# Mutating a minibinder against a streptococcal YhcH/YjgK/YiaL protein

The starting design is a 74-residue minibinder that rests its strands and N-terminal loop against a largely hydrophobic sheet of a YhcH/YjgK/YiaL family protein from Streptococcus.

Target: KQFILFLINQVENNQFEHHKNYADLHLLIEGHEYSSYGSRIKDEAVAFDEATDIGFVHCHEHYPLLLGYHNFAIFFPGEPHQPNGYASMEEKVRKYLFKILID

Starting binder: MERIAALFGFGNSEEYLKEKGITVKNKKGEKEIIKRITLEQEDPDDIDVWLLTIETEKGDEVVYRQKDGEVTKL

Computed backbone of the complex, before any changes:
């Protein structure tokens, strides 16, 4: 089953998602996107949902990563991140998201 | 096509991985600190099949294969 691109070039800056069981791999095959790494968890923003393996936290610090053709991001379980950040209005973005079970 | 992992923070992904103690299990089930992560197409004519290679500080490799929406540890 092929992963389907979700084009989200909008950033809501106060919540970082995290996972307990899967690493997220973000691979851009066309265009660029900012994906921010969140550092130093402040508190819970949205309660963790075991069915989707997603929760949201506020972080004291965050660091943008510009993703594009020559790189990718992988966020391990416990690493807060905020993907799908807008990089350019004029650019088409295509990306894959892979979920990797980390045991 | 080969891609390298984007940095997790301050511009040195290898050093970051060491400091965070992020590990993978080798074939013997032993946890090893990650040194380098790379991603490449398994077949250059197929953009839908990818190999994720995790190189450890001890020189071992852990490989995951993505195909048809499924990720398998090789």
């Amino acid at each position: 089953k092929q992963f389907i691109l979700f084009l989200i070039n909008q950033v809501e800056n106060n919540q970082f998602e995290h996972h307990k069981n899967y690493a997220d791999l973000h691979l851009l095959i066309e265009g660029h996107e900012y994906s921010s790494y969140g550092s130093r968890i402040k508190d819970e923003a949205v309660a963790f949902d075991e069915a989707t393996d997603i929760g949201f936290v506020h972080c004291h610090e965050h660091y943008p990563l510009l993703l594009g053709y020559h790189n990718f991001a992988i966020f391990f379980p416990g690493e807060p991140h905020q993907p799908n950040g807008y990089a350019s209005m004029e650019e088409k973005v295509r990306k894959y998201l892979f979920k990797i079970l980390i045991d | 096509m080969e891609r390298i992992a984007a940095l997790f923070g301050f511009g040195n992904s290898e050093e970051y991985l060491k400091e965070k103690g992020i590990t993978v299990k080798n074939k013997k089930g032993e946890k090893e600190i990650i040194k380098r992560i790379t991603l490449e197409q398994e077949d250059p004519d197929d953009i839908d099949v990818w190999l994720l290679t995790i190189e450890t500080e001890k020189g071992d490799e852990v490989v995951y294969r993505q195909k048809d929406g499924e990720v398998t540890k090789l």

Binder Ile37, Leu39, Trp50 and Leu52 together cover target Leu25, Leu27, Phe72, Phe76 and Phe98, while binder Ile4 and Ala6 form backbone hydrogen bonds with target Phe72.

All structures and binding effects here are computed, not measured. Each variant is built on and compared with the template, the best design up to that point.

## R3Y and V71Q

Q: How does the R3Y/V71Q variant bind compared with the template?

A: More tightly, by prediction, and it becomes the template. Binder Gln71 trades valine's contact with target Ile100 for Phe98 and hydrogen-bonds to the target's Lys99 backbone, which valine's side chain cannot do. Binder Tyr3 keeps none of arginine's contacts around target Leu27 and Tyr69. The pose shifts, and neither mutation can be credited alone.

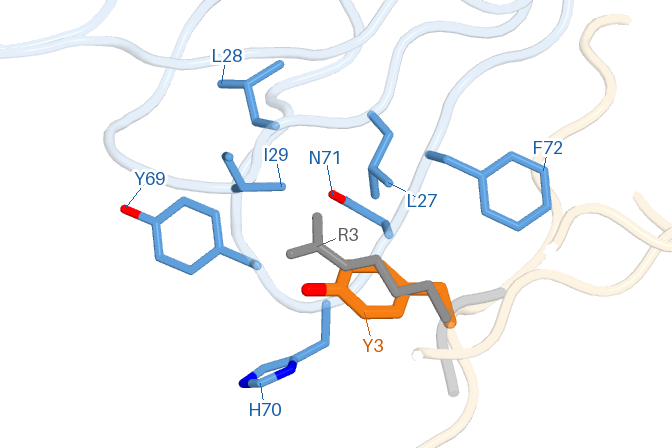
R3Y near target Leu27, His70 and Phe72, with the old side chain gray, the new one orange and target residues blue. Only one of the repeated predictions is pictured each time, with dashes for its possible hydrogen bonds; only those that persist from model to model count as bonds in the text.

## L7Y and L52T

Q: If built, would L7Y/L52T beat the template?

A: Probably not; it is predicted to fall short. Binder Tyr7 touches target Ile74 as leucine did. Binder Leu52 lay against target Leu25, Phe98 and Ile100, whereas the small, polar threonine only grazes Leu25 and Ile100, plausibly underfilling the patch.

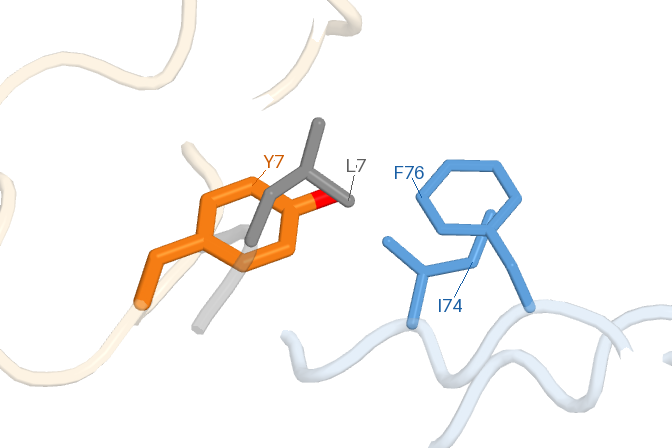
L7Y beside target Ile74 and Phe76.

## L17W, I34F and I37M

Q: Is L17W/I34F/I37M harmful or helpful?

A: Very harmful, the prediction says. Binder Trp17 retains target Phe76, binder Phe34 loses a faint contact with target Ile102, and binder Met37 moves from target Phe76 to Ile74. Two binder contacts with target Asp103 also vanish, but no single cause stands out.

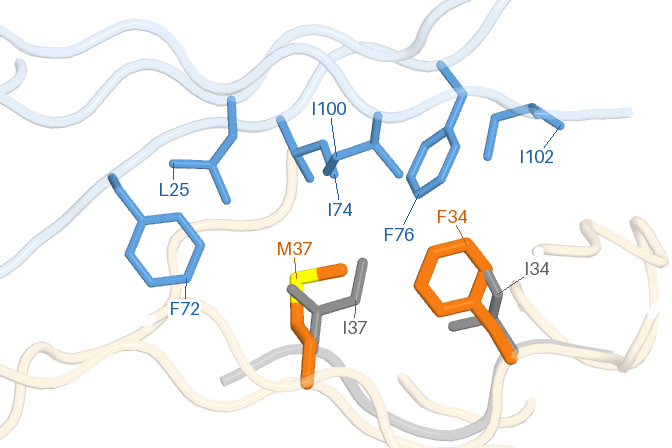
I37M and I34F with target Ile74, Phe76 and Ile102.

## A5M, I54F and Q66M

Q: Could A5M/I54F/Q66M boost affinity?

A: Yes, predicted binding improves, making this the template. Binder Met5 reaches target Phe72 and Ile74, where alanine had no stable contact. Binder Phe54 moves from target Ile100 to Ile102, and binder Met66 exchanges target Tyr96 for Ile100 while keeping Phe98. Together they may cover the hydrophobic sheet better. In the shifted pose, binder Tyr3 meets target Leu27, His70 and Asn71.

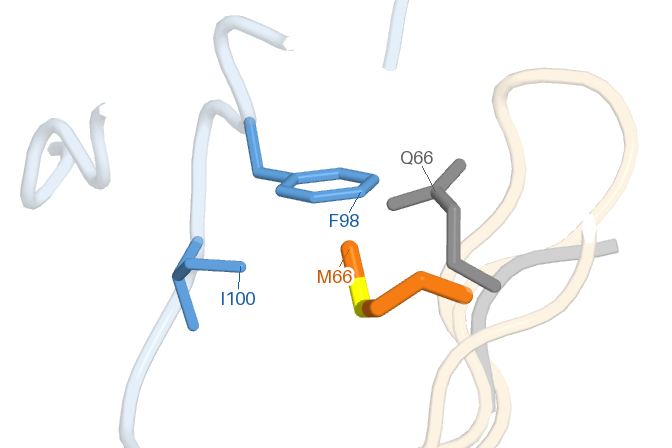
Q66M against target Phe98 and Ile100, with the old binder overlaid on the new pose.

## Y3F, M66Q and Q71A

Q: If I introduce Y3F, M66Q and Q71A, does binding go down?

A: Yes, predicted binding drops. Binder Phe3 keeps tyrosine's partners, but binder Gln66 loses target Ile100. Binder Ala71 touches that residue instead, surrendering glutamine's backbone hydrogen bond, which in this template goes to target Leu101. Either loss could matter.

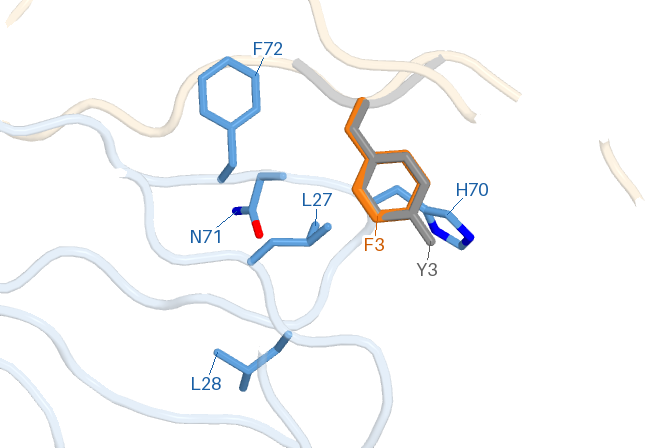
Y3F beside target Leu27, His70 and Asn71.

## Y3F, L17M and L52Q

Q: Say we make Y3F, L17M and L52Q. Gain, loss or no real change?

A: A large predicted loss. Binder Phe3 and Met17 preserve their predecessors' contacts. Binder Gln52 gives up leucine's packing with target Leu25 and Ile100, merely brushing Phe98 and Ile100. A polar amide among hydrophobic side chains is the likeliest cost.

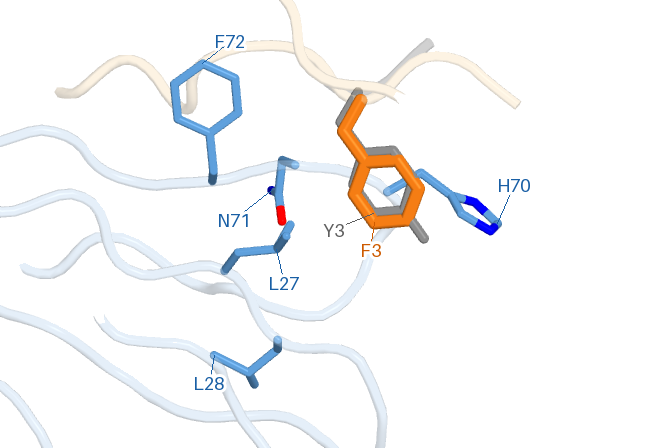
Y3F with target Leu27, His70 and Asn71.

## Y3R and I4A

Q: How does Y3R/I4A bind relative to the template?

A: More weakly, as modelled. Binder Arg3 loses the ring's contacts with target Leu27, His70 and Asn71. Backbone hydrogen bonds to target His70 and Phe72 pass from binder residue 4 to Met5, although Ala4 still touches both. The segment seems to slip by one residue, costing Met5 its packing.

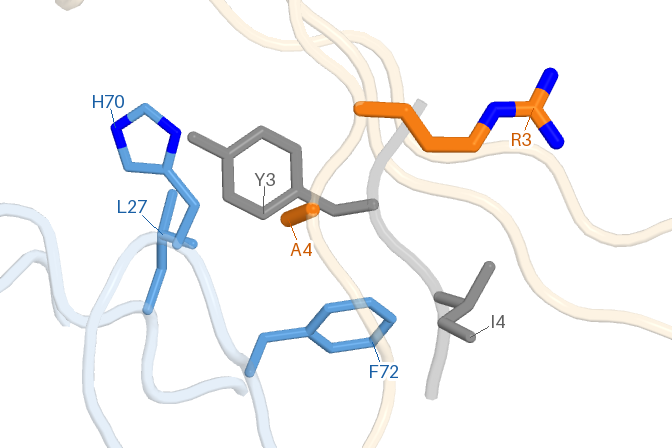
I4A and Y3R near target Leu27, His70 and Phe72, with the old binder overlaid on the new pose.

## Y3T, L39I and L52I

Q: Would Y3T/L39I/L52I outdo the template?

A: Probably not; it is expected to bind less well. Binder Ile39 adds target Leu25 and Phe98, and binder Ile52 keeps leucine's partners. However, binder Thr3 makes no lasting contact and Ile4 loses its backbone hydrogen bonds, suggesting a loosened N-terminal segment.

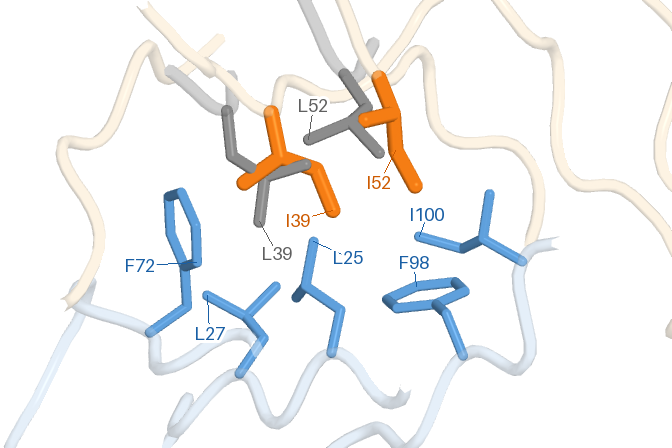
L39I and L52I among target Leu25, Leu27, Phe72, Phe98 and Ile100.

## E2D, I22L and I37V

Q: Does E2D/I22L/I37V help or harm?

A: It harms predicted binding. Binder Asp2 loses a marginal contact with target His70, and binder Leu22 stays on target Phe76. Binder Val37, one carbon smaller than isoleucine, holds target Phe72 but misses Phe76, which may contribute.

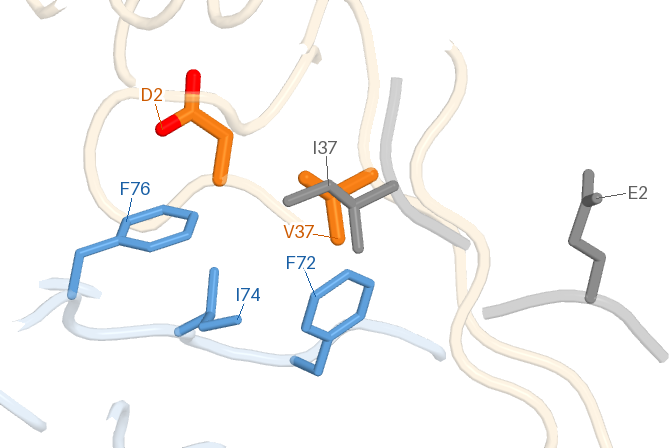
I37V and E2D, shown with target Phe72, Ile74 and Phe76.

## Y3K and Q71L

Q: Could Y3K/Q71L strengthen binding?

A: No, the model predicts weaker binding. Binder Leu71 meets target Phe98 and Ile100 but cannot make glutamine's hydrogen bond. Binder Lys3 loses tyrosine's contacts, the pose shifts, and binder Ile4 again loses its backbone pairing. Both mutations are plausible causes.

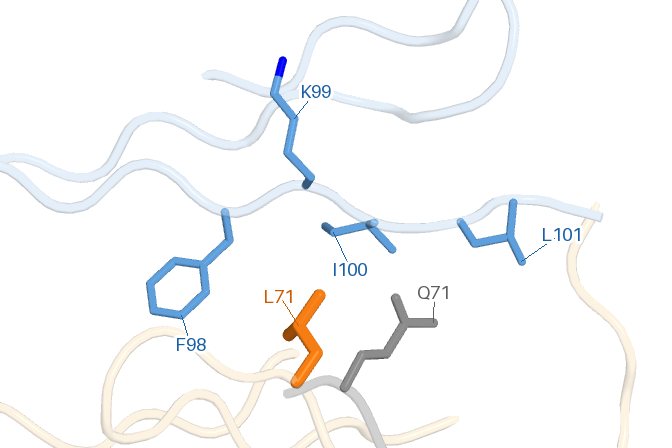
Q71L beside target Phe98, Ile100 and Leu101.

## L52N

Q: If I introduce L52N, does binding fall?

A: Yes, it is predicted to fall sharply. Binder Leu52 nestles against target Leu25 and Ile100, while asparagine scarcely reaches them. The pose shifts, pulling binder Tyr3 off target Leu27 and His70. This single mutation suggests that the patch needs a well-fitting nonpolar partner, consistent with the threonine and glutamine variants.

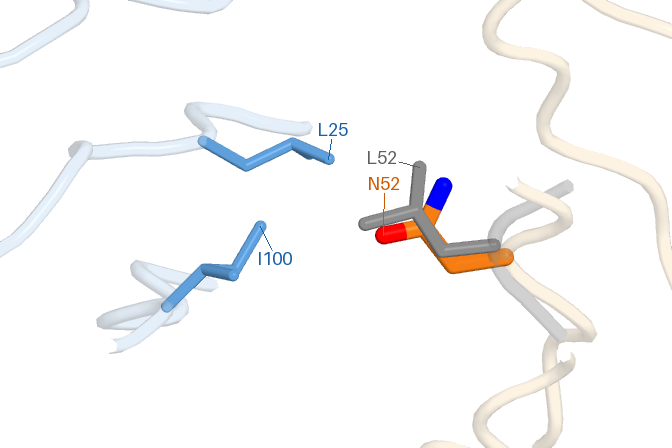
L52N near target Leu25 and Ile100.

## F8Y

Q: Say we engineer in F8Y. Gain, loss or no real change?

A: No real change is predicted, so the template stays. Binder Tyr8 keeps target Tyr63 and releases Leu65. The added hydroxyl appears tolerated without offering an advantage.

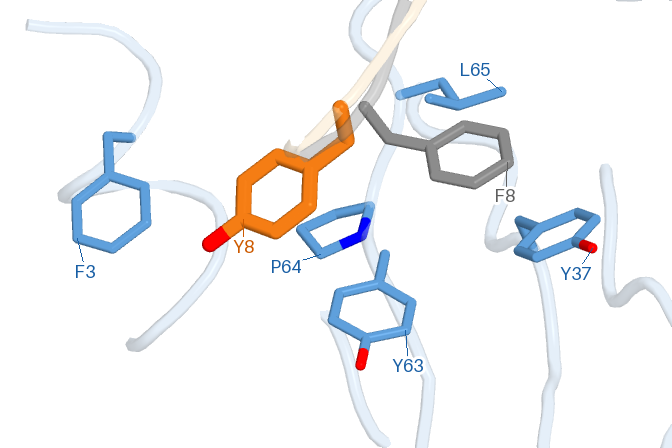
F8Y beside target Tyr63 and Leu65.

## G69D

Q: How does G69D bind compared with the template?

A: About equally in the model, and the template is retained. Neither glycine nor aspartate at binder position 69 holds a target contact, so the new charge probably has little to act on.

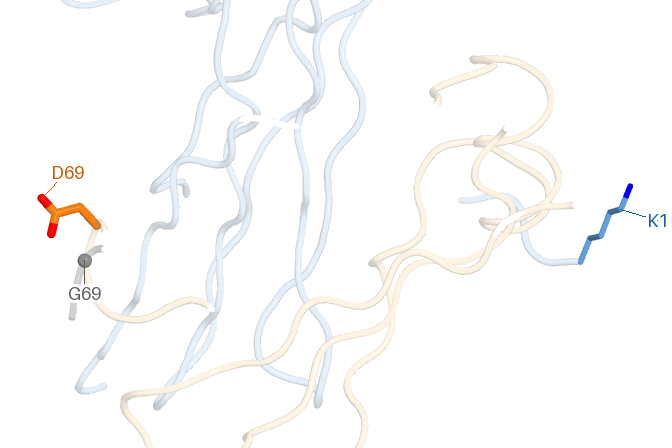
G69D with target Lys1.

## V24I

Q: If built, would V24I beat the template?

A: Most likely, yes: it is predicted to bind better and becomes the template. Binder Val24 touched target Ile102, yet isoleucine only skims Ile100 and Leu101, so its own contacts do not explain the gain. The benefit may be indirect: binder Ile22 now reaches target Ile102, binder Tyr16 meets target Phe76, and binder Lys31 hydrogen-bonds to the target's Asp103 backbone.

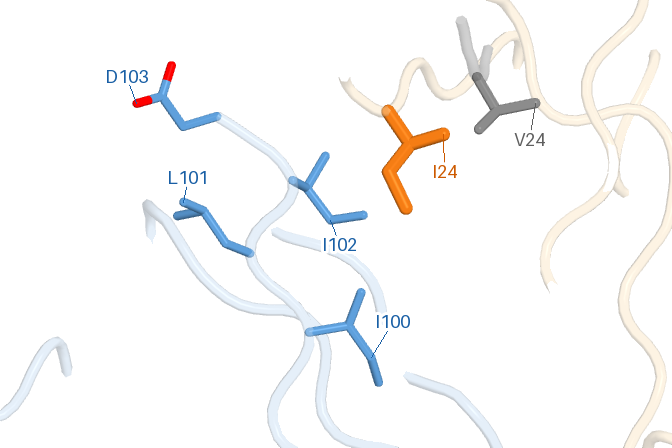
V24I near target Ile100, Leu101, Ile102 and Asp103.

## Y3Q and N12V

Q: Is Y3Q/N12V harmful or helpful?

A: Harmful, according to the prediction. Binder Val12 gains only a glancing contact with target Ile74, where asparagine had none. Binder Gln3 loses the ring's contacts and, as the pose shifts, Ile4 loses its backbone hydrogen bonds, again pointing to the N-terminal segment.

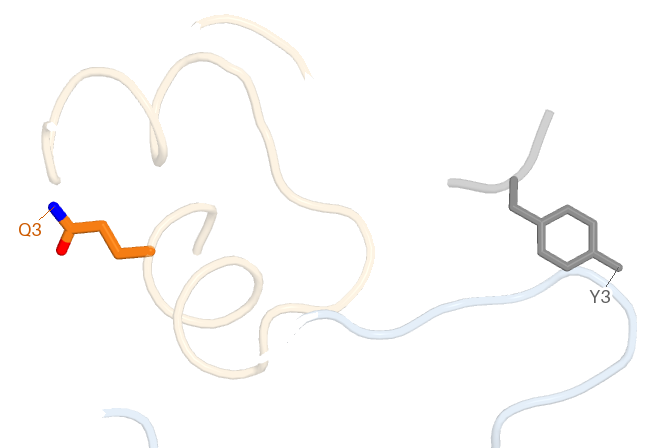
Y3Q with the old binder overlaid on the new pose and no target residue near enough to draw.

## K20Y

Q: Could K20Y raise affinity?

A: No, predicted affinity falls steeply. Binder Lys20, on the helix, forms a salt bridge with target Glu79, whereas neutral tyrosine finds no stable partner. Losing the charge pair is the likely cause, though binder Ile22 and Lys31 also lose their contacts with the target's C-terminus.

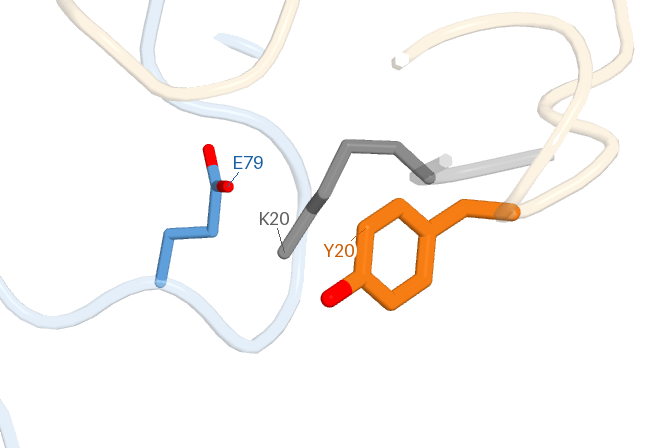
K20Y near target Glu79.

## L17I, L52Y and Q71F

Q: With L17I, L52Y and Q71F, does binding go down?

A: Yes, by a large predicted margin. Binder Ile17 has less hold on target Phe76 than leucine did. Binder Tyr52 keeps target Leu25 and Phe98 but loses Ile100, perhaps fitting poorly. Binder Phe71 retains target Phe98 without the hydrogen bond to the Lys99 backbone. Their effects cannot be separated.

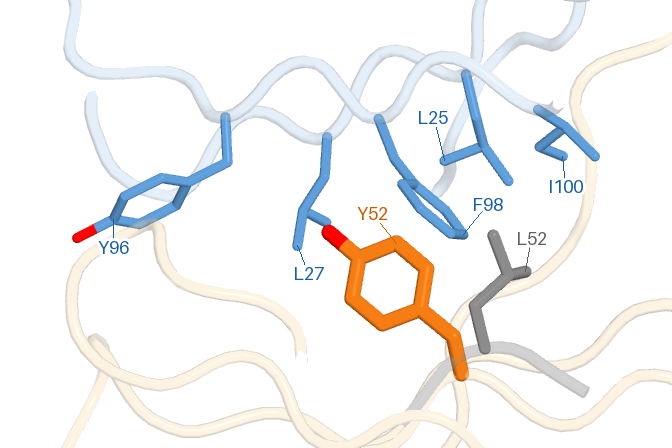
L52Y among target Leu25, Phe98 and Ile100.

## Y3R and L7I

Q: Say we build Y3R/L7I. Gain, loss or no real change?

A: A predicted loss. Binder Ile7 touches target Asn71, replacing a backbone hydrogen bond to target Gln2. Binder Arg3 sheds tyrosine's contacts, and Ile4 comes unpaired in a shifted pose, as in other variants lacking a ring at position 3.

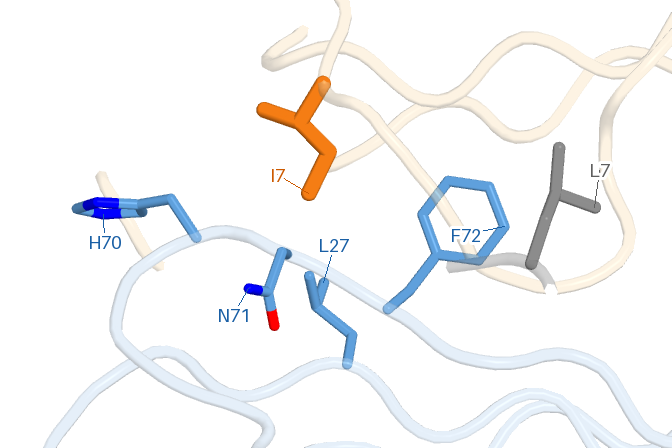
L7I near target His70, Asn71 and Phe72, with the old binder overlaid on the new pose.

## What this target wants from a binder

The best design carries R3Y, A5M, V24I, I54F, Q66M and V71Q. It is predicted to bind far better than the start, with a confidently modelled interface.

Final binder: MEYIMALFGFGNSEEYLKEKGITIKNKKGEKEIIKRITLEQEDPDDIDVWLLTFETEKGDEVVYRMKDGEQTKL

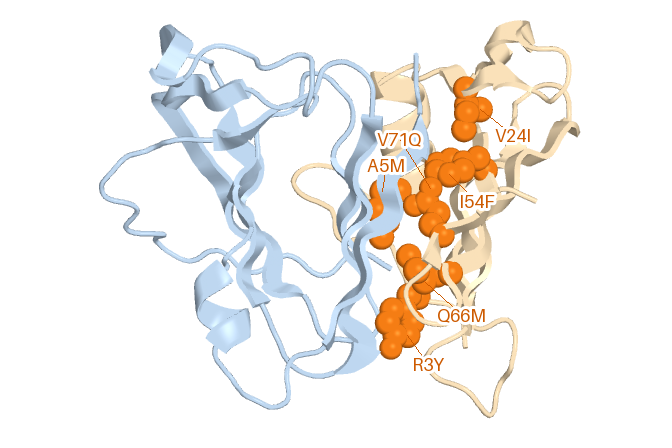
The final complex, with the target pale blue, the binder pale orange and mutated side chains as orange spheres.

The predictions favor hydrophobic coverage of the target's sheet. Binder Leu52 sits against target Leu25, Phe98 and Ile100, flanked by binder Leu39, Trp50, Phe54 and Met66. Binder Met5 covers target Phe72 and Ile74, while binder Leu17 and Ile22 cover target Phe76. Isoleucine is preferred to valine at binder position 24.

Around this core, they favor a positive charge at binder position 20 facing target Glu79, and probably a glutamine at 71 to hydrogen-bond with the target backbone. An aromatic ring at binder position 3 appears to support backbone pairing with target His70 and Phe72, although that position is never mutated alone.

The changes to avoid, by prediction, are polar replacements for binder Leu52, loss of the Lys20 salt bridge, and probably small or flexible polar residues at position 3.